# Reading a minibinder interface on adenosylcobinamide kinase

The surface covered by this minibinder, on adenosylcobinamide kinase from Bacillota, was made of two helical stretches and nearby loops. It displayed several aspartates and glutamates, along with a leucine, a threonine and an asparagine.

Target sequence: MRFVIGGADSGKRDFVRENYGIDEILMADYDSVLTAKAVYGFHIFIKKLMADGKDIVAVIDEISEENHDITIISTEIGYGVVPMDKGDREWRETVGRTCCYIAKKADEVVRVVCGVGNRIK

Starting binder, 69 residues: MRTLEELLNRYVNAYNRRKARAESGEITADEAEERIVAVRKVILRAVEAQYGPEAAYEMYAEVKRRGMA

Structure prediction before any mutation:
């Protein structure tokens, strides 16, 4: 399992296409996370898992088991100075914890900054 | 895209893992069947989306022929 992270508009999808030869990158959903070579928008998929009341750890474990060679692309969501409601804060915190868990299970972790990948695991 | 062979092998591996866990007592037979059905539906939807409904039908027929449905 490969994990590719970075800020919004950091060039993560182009980096994956160019560096791993993956042509098709699907939006993360319940089906694509179990079948695709690469998925994007995993932070949005986490929001859906929260709304659906899913055990996120169990979902990540299933992805790792069923689709062990997946490349997962997610936006790093940081704290801003703009006021946020409780739901957005909870989502951001859950994304942070989930990304830590994914990074522990992944064989490779890359952070993309301005289109440049930096392998951090 | 995943090939048809890669997608079939993912289902076969998932089927075998769930059956083995049920035989060992890690999960119940009902839990194993529920997960196998769920994974089969996901794989067949991906086959249909990528290769069309006839390919999905043929893969399901192959799964049944192997006694894995």
């Amino acid at each position: 399992m490969r994990f590719v992270i970075g800020g919004a508009d950091s060039g993560k999808r182009d980096f994956v296409r160019e560096n791993y030869g993956i042509d098709e990158i699907l939006m993360a959903d319940y089906d694509s996370v179990l079948t695709a070579k690469a998925v994007y928008g995993f932070h949005i998929f986490i929001k859906k898992l929260m709304a659906d009341g899913k055990d996120i750890v169990a979902v990540i474990d299933e992805i790792s088991e069923e689709n062990h060679d997946i490349t997962i692309i997610s936006t790093e969501i940081g704290y801003g100075v703009v006021p946020m409601d409780k739901g957005d804060r909870e989502w951001r915190e859950t994304v942070g914890r989930t990304c830590c868990y994914i990074a522990k299970k992944a064989d490779e972790v890359v952070r993309v900054v301005c289109g440049v990948g930096n392998r951090i695991k | 895209m995943r090939t048809l062979e890669e997608l079939l092998n993912r289902y076969v591996n998932a089927y075998n893992r769930r059956k083995a866990r049920a035989e060992s007592g890690e999960i119940t037979a009902d839990e194993a069947e529920e997960r196998i059905v769920a994974v089969r539906k996901v794989i067949l939807r991906a086959v249909e989306a990528q290769y069309g409904p006839e390919a999905a039908y043929e893969m399901y027929a192959e799964v049944k022929r192997r006694g894995m449905a």

The binder met this surface with its N-terminal loop and first two helices. Structures and binding changes alike came from computational prediction, not measurement. Each candidate added a mutation to the baseline, the best design up to that point, and was compared with it.

## Helix 1 and the N-terminal loop

The modeled complex suggested that R18P greatly loosened binding. In helix 1, the binder's Arg18 had formed salt bridges with target Glu65 and Glu66; with proline, the binder could not be placed reliably. Proline removes the charge and tends to disrupt helices, so either could have contributed.

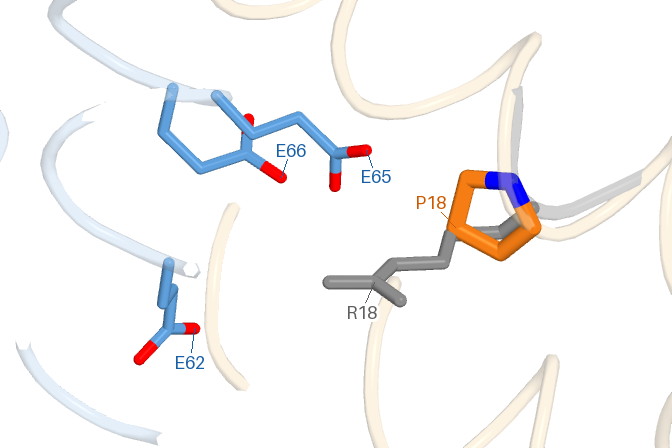
R18P laid onto the earlier design's pose, with the old side chain gray, the new one orange, and target Glu62, Glu65 and Glu66 blue. The close-ups each come from a single predicted structure, whose polar contacts are dashed; the text follows the consensus of the predictions, so the two can differ.

R10M seemed to help predicted binding a great deal. This helix 1 position traded a salt bridge with target Asp69 for packing against Thr35 and Asn67, while binder Arg2 lost a hydrogen bond to the target's Ala36 backbone. Flexible, nonpolar methionine may have fitted this uncharged spot better. The candidate became the baseline.

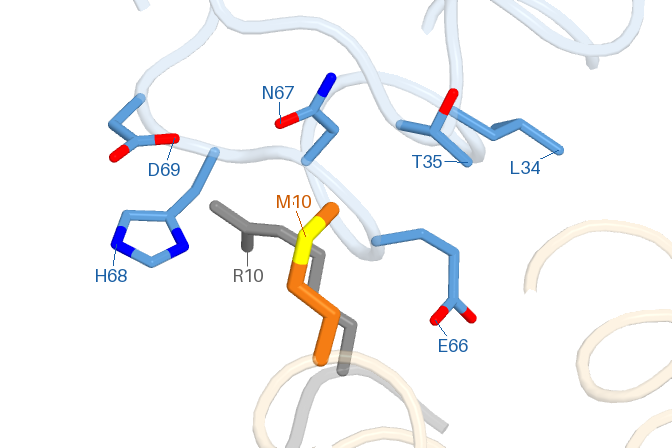
R10M beside target Leu34, Thr35, Glu66, Asn67, His68 and Asp69.

With R2Q, the binder was expected to bind far less avidly. From the N-terminal loop, Arg2 had hydrogen-bonded to the target's Thr35 backbone and Asn67, rested against Ala36 and Lys37, and paired with Asp69. Shorter, neutral glutamine probably could not sustain that network, and no dependable binding arrangement emerged.

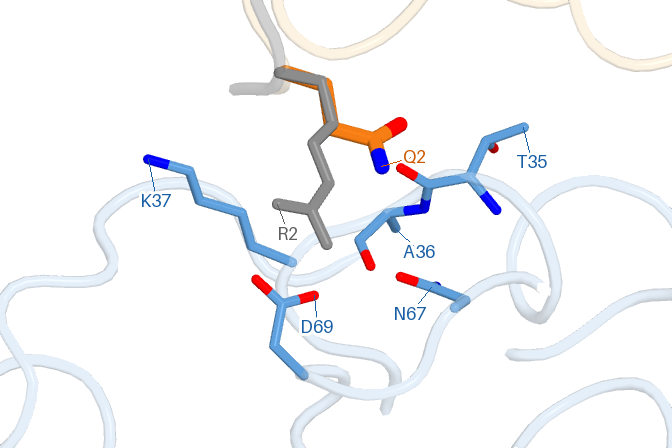
R2Q laid onto the earlier pose, with target Thr35, Ala36, Lys37, Asn67 and Asp69.

The predicted effect of R21N was strongly unfavorable. Binder Arg21, in helix 1, had formed a salt bridge with target Glu65, whereas asparagine made no lasting contact, presumably lacking both the reach and the charge.

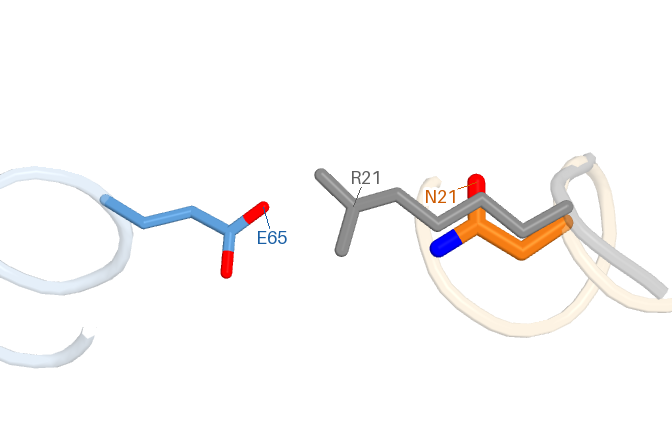
R21N near target Glu65.

Modeling suggested that R18V weakened binding sharply. Valine could not replace the salt bridges to target Glu65 and Glu66, and the binder's placement became uncertain. With both valine and proline faring badly, loss of the arginine was the simplest shared explanation.

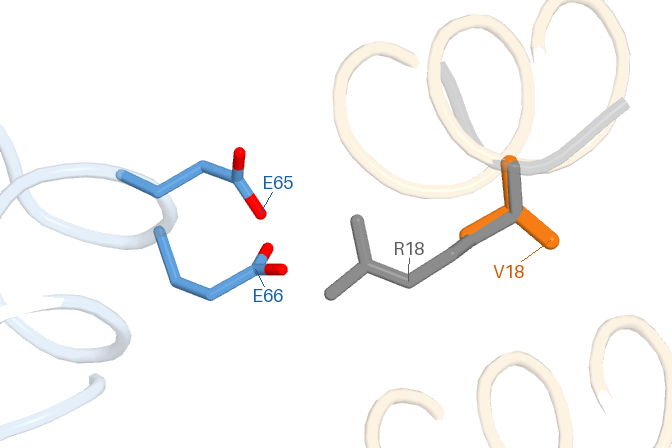
R18V laid onto the earlier pose, with target Glu65 and Glu66.

## The contact face of the two helices

V42I appeared to hurt predicted binding. In the binder's helix 2, isoleucine lay against target Asp31 and Leu34, just as valine had. The contacts did not explain the cost of the extra carbon, and valine stayed.

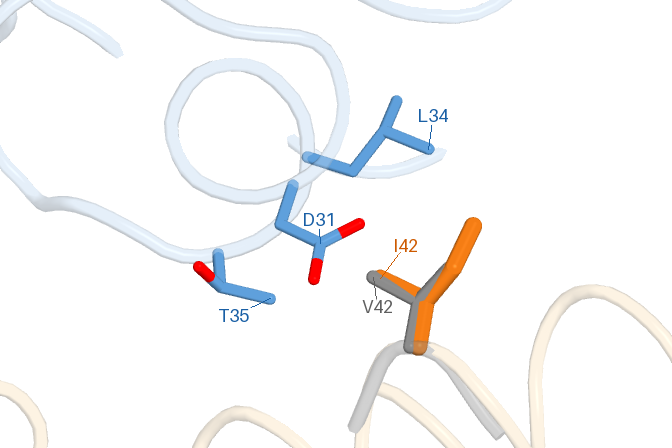
V42I with target Asp31, Leu34 and Thr35.

The R17Q candidate was predicted to bind much less tightly than the baseline. Arg17, in the binder's helix 1, had leaned on target Glu65 and formed salt bridges with both Glu65 and Glu66. Glutamine cannot form such ion pairs, which may be why no convincing complex emerged.

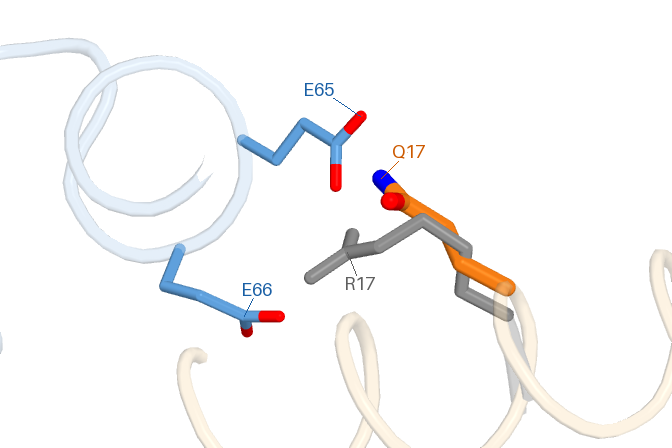
R17Q with target Glu65 and Glu66.

For R17N, the computed effect was heavily unfavorable. Asparagine only grazed target Glu65, where arginine had engaged both glutamates. Polarity alone was apparently not enough, and the baseline still carried only R10M.

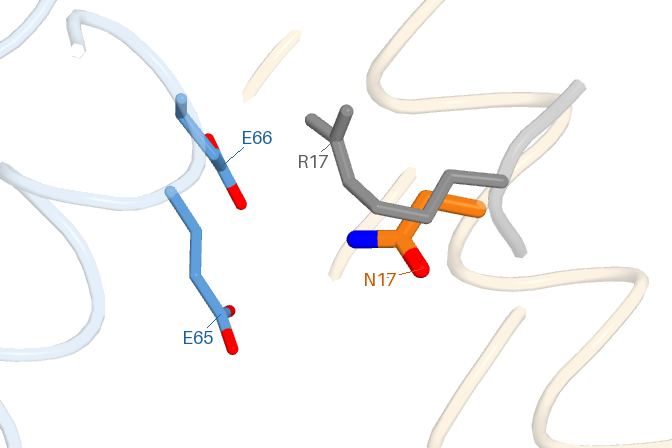
R17N beside target Glu65 and Glu66.

The model indicated that A14I loosened binding. Alanine in helix 1 had just brushed target Glu66, and isoleucine packed against it. Binder Arg17 lost its salt bridge to that glutamate while binder Arg35 gained one, and binder Leu7 replaced Met10 against target Thr35. The added bulk may have disturbed its neighbors.

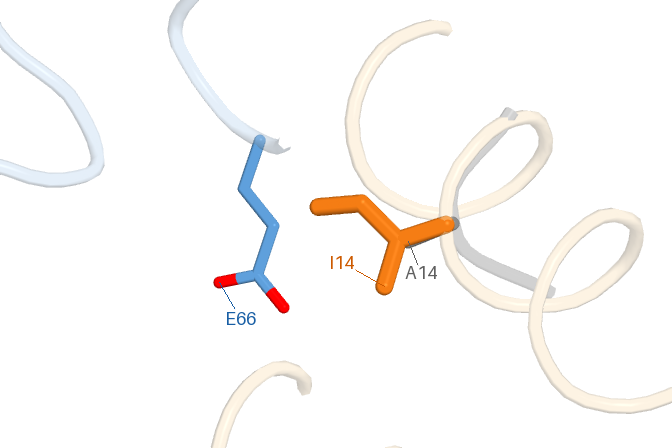
A14I next to target Glu66.

## Helix 2 and the target's Leu34 and Thr35

V39R looked like a major help to predicted binding. Valine at this helix 2 position had made no persistent target contact. Arginine hydrogen-bonded to the backbones of target Leu34 and Glu66, packed against Leu34 and formed a salt bridge with Glu66. Its length and charged tip apparently let it hold both helical stretches at once. V39R joined R10M in the baseline.

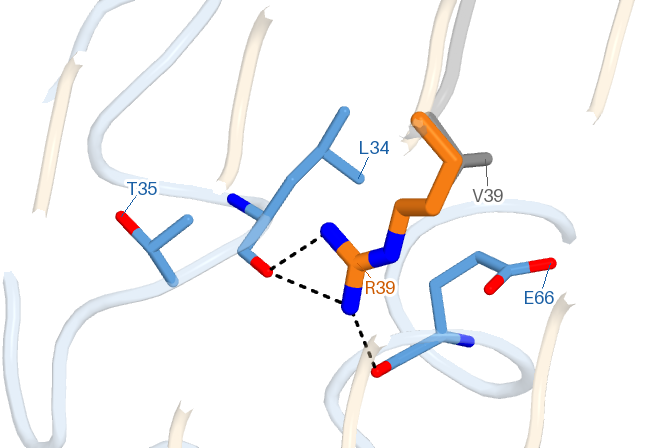
V39R with target Leu34, Thr35 and Glu66.

A binder carrying A46H was expected to bind less avidly than this new baseline. Alanine in helix 2 had sat against target Thr35; histidine kept that contact and added a hydrogen bond to it. The contacts alone did not account for the decline, though the ring may have been awkward to accommodate.

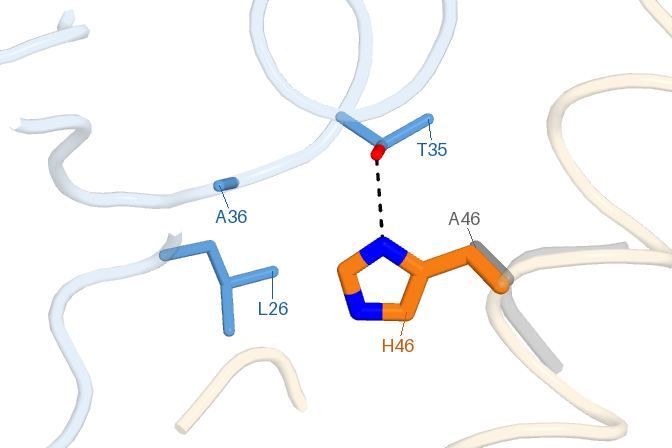
A46H with target Leu26, Thr35 and Ala36.

The modeled effect of R39D was very unfavorable. Arginine's network with target Leu34 and Glu66 gave way to an uncertain placement of the binder. Short, negative aspartate would probably be repelled by the glutamate that arginine had attracted.

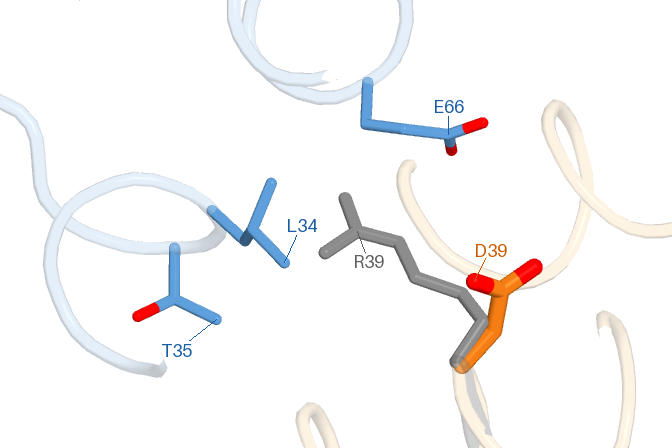
R39D laid onto the earlier pose, with target Leu34, Thr35 and Glu66.

The predicted complex pointed to weaker binding with R39N. Asparagine lost arginine's hydrogen bonds, packing and salt bridge and scarcely reached target Glu66, although binder Val42 gained contact with target Leu34. The penalty was smaller than for aspartate, plausibly because a neutral side chain avoided repulsion. Arg39 stayed in the binder.

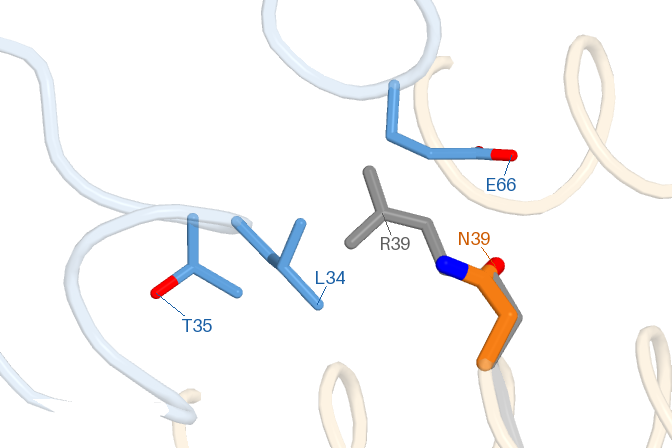
R39N beside target Leu34, Thr35 and Glu66.

## Along helix 1

A14G seemed to make little difference to predicted binding. Glycine, like alanine, only skimmed target Glu66. Binder Val42 took over from Arg39 in packing against target Leu34, and binder Arg18 lost its salt bridge to target Glu65. Either small residue appeared tolerable, and the baseline kept alanine.

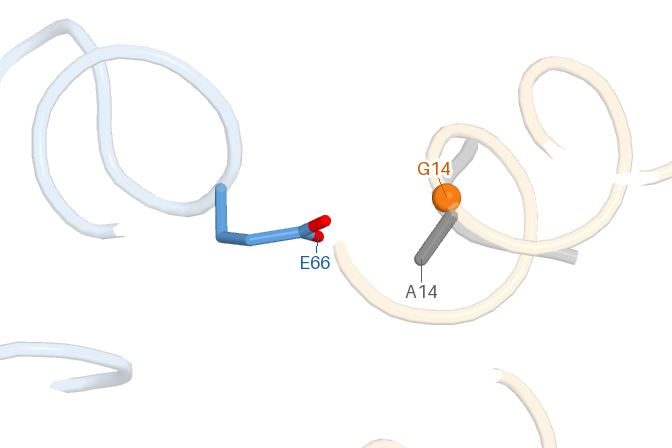
A14G next to target Glu66.

With E6Y, the binder was predicted to hold the target far less tightly. Glutamate, early in helix 1, had lightly touched target Lys37; tyrosine packed against it and hydrogen-bonded to the Thr35 backbone. Binder Arg2 lost its own bond to that backbone and its contacts with target Lys37 and Asn67, making new ones with Leu26 and Thr35. Tyrosine may thus have displaced a more valuable neighbor.

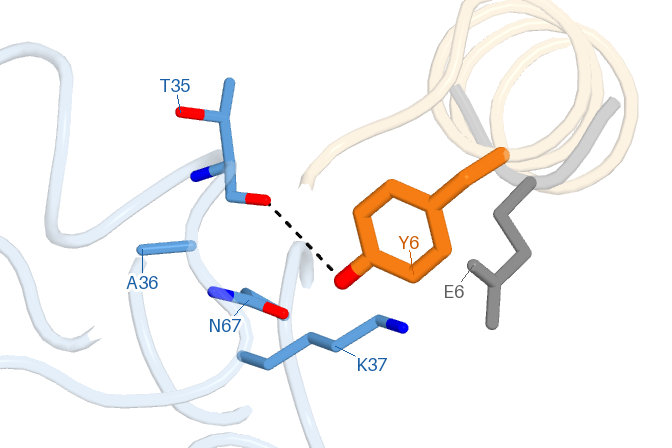
E6Y with target Thr35, Ala36, Lys37 and Asn67.

R17N, now tried with Arg39 in the binder, had an unfavorable predicted effect. Both salt bridges gave way to a faint contact with target Glu65, and Arg39 stopped packing against target Leu34. The drop was milder than before, perhaps because Arg39 offered another hold on the target.

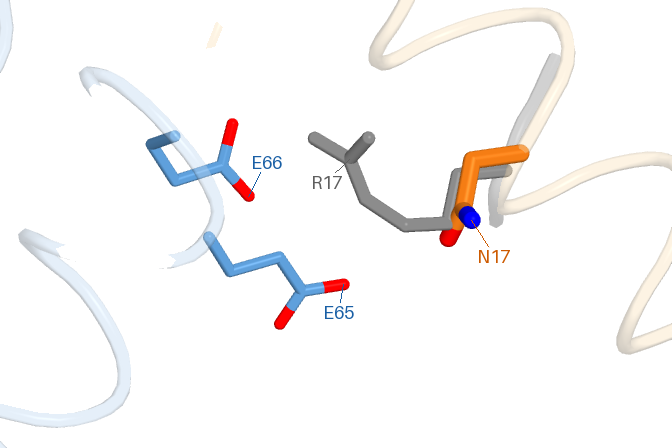
R17N near target Glu65 and Glu66.

The modeled complex suggested that R17E loosened binding severely. Unlike arginine, glutamate found no stable contact, and binder Arg39 shifted its packing from target Leu34 to Glu66. Repulsion from target Glu65 and Glu66 likely compounded the loss of the salt bridges.

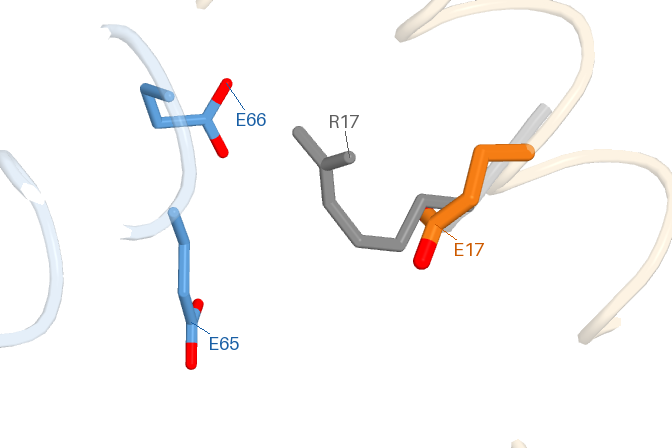
R17E with target Glu65 and Glu66.

R17Q, repeated on this baseline, seemed to hurt predicted binding badly. Glutamine lost both salt bridges and hardly met target Glu65. Binder Arg39 again moved its packing to target Glu66, while binder Val42 settled against target Leu34. The missing charge fitted every loss at position 17, but the contacts did not reveal why glutamine fared worse than asparagine here.

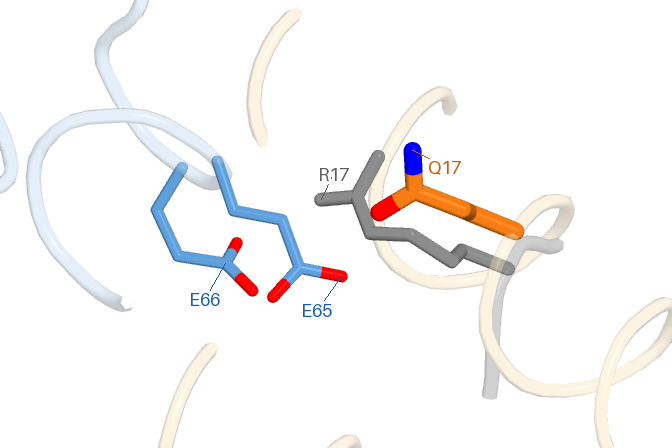
R17Q beside target Glu65 and Glu66.

## The whole interface

The best design overall carried R10M/V39R. It had a confidently modeled interface and was predicted to bind far better than the starting binder.

Final sequence: MRTLEELLNMYVNAYNRRKARAESGEITADEAEERIVARRKVILRAVEAQYGPEAAYEMYAEVKRRGMA

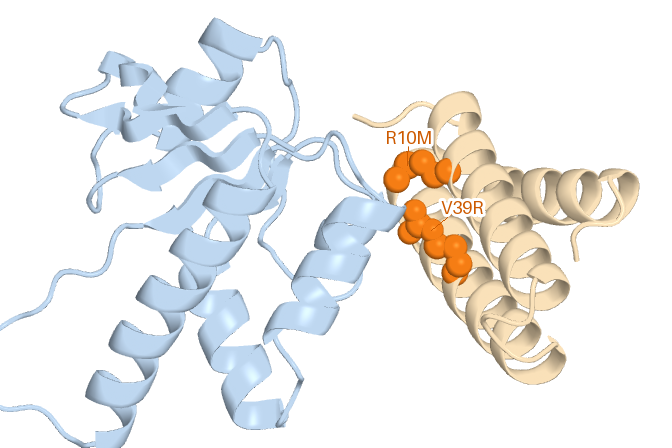
The final complex, with the target pale blue, the binder pale orange and the R10M/V39R side chains as orange spheres.

The predictions favored long, positive side chains around the target's Glu65 and Glu66, supplied by binder Arg17, Arg18, Arg21 and Arg39, with the last also reaching the target's backbone. Binder Arg2 anchored a second network, spanning target Thr35, Asn67 and Asp69. Charge was not preferred everywhere: at binder position 10, methionine against target Thr35 and Asn67 outperformed a salt-bridging arginine. Binder Arg45 also paired with target Asp31, but its contribution went untested.

Around these anchors, the predictions favored compact binder residues: alanine or glycine at 14, valine at 42 and alanine at 46. They disfavored extra bulk at those sites, neutral or acidic replacements for the anchoring arginines, and a tyrosine at 6, whose new contacts came with a rearrangement of Arg2.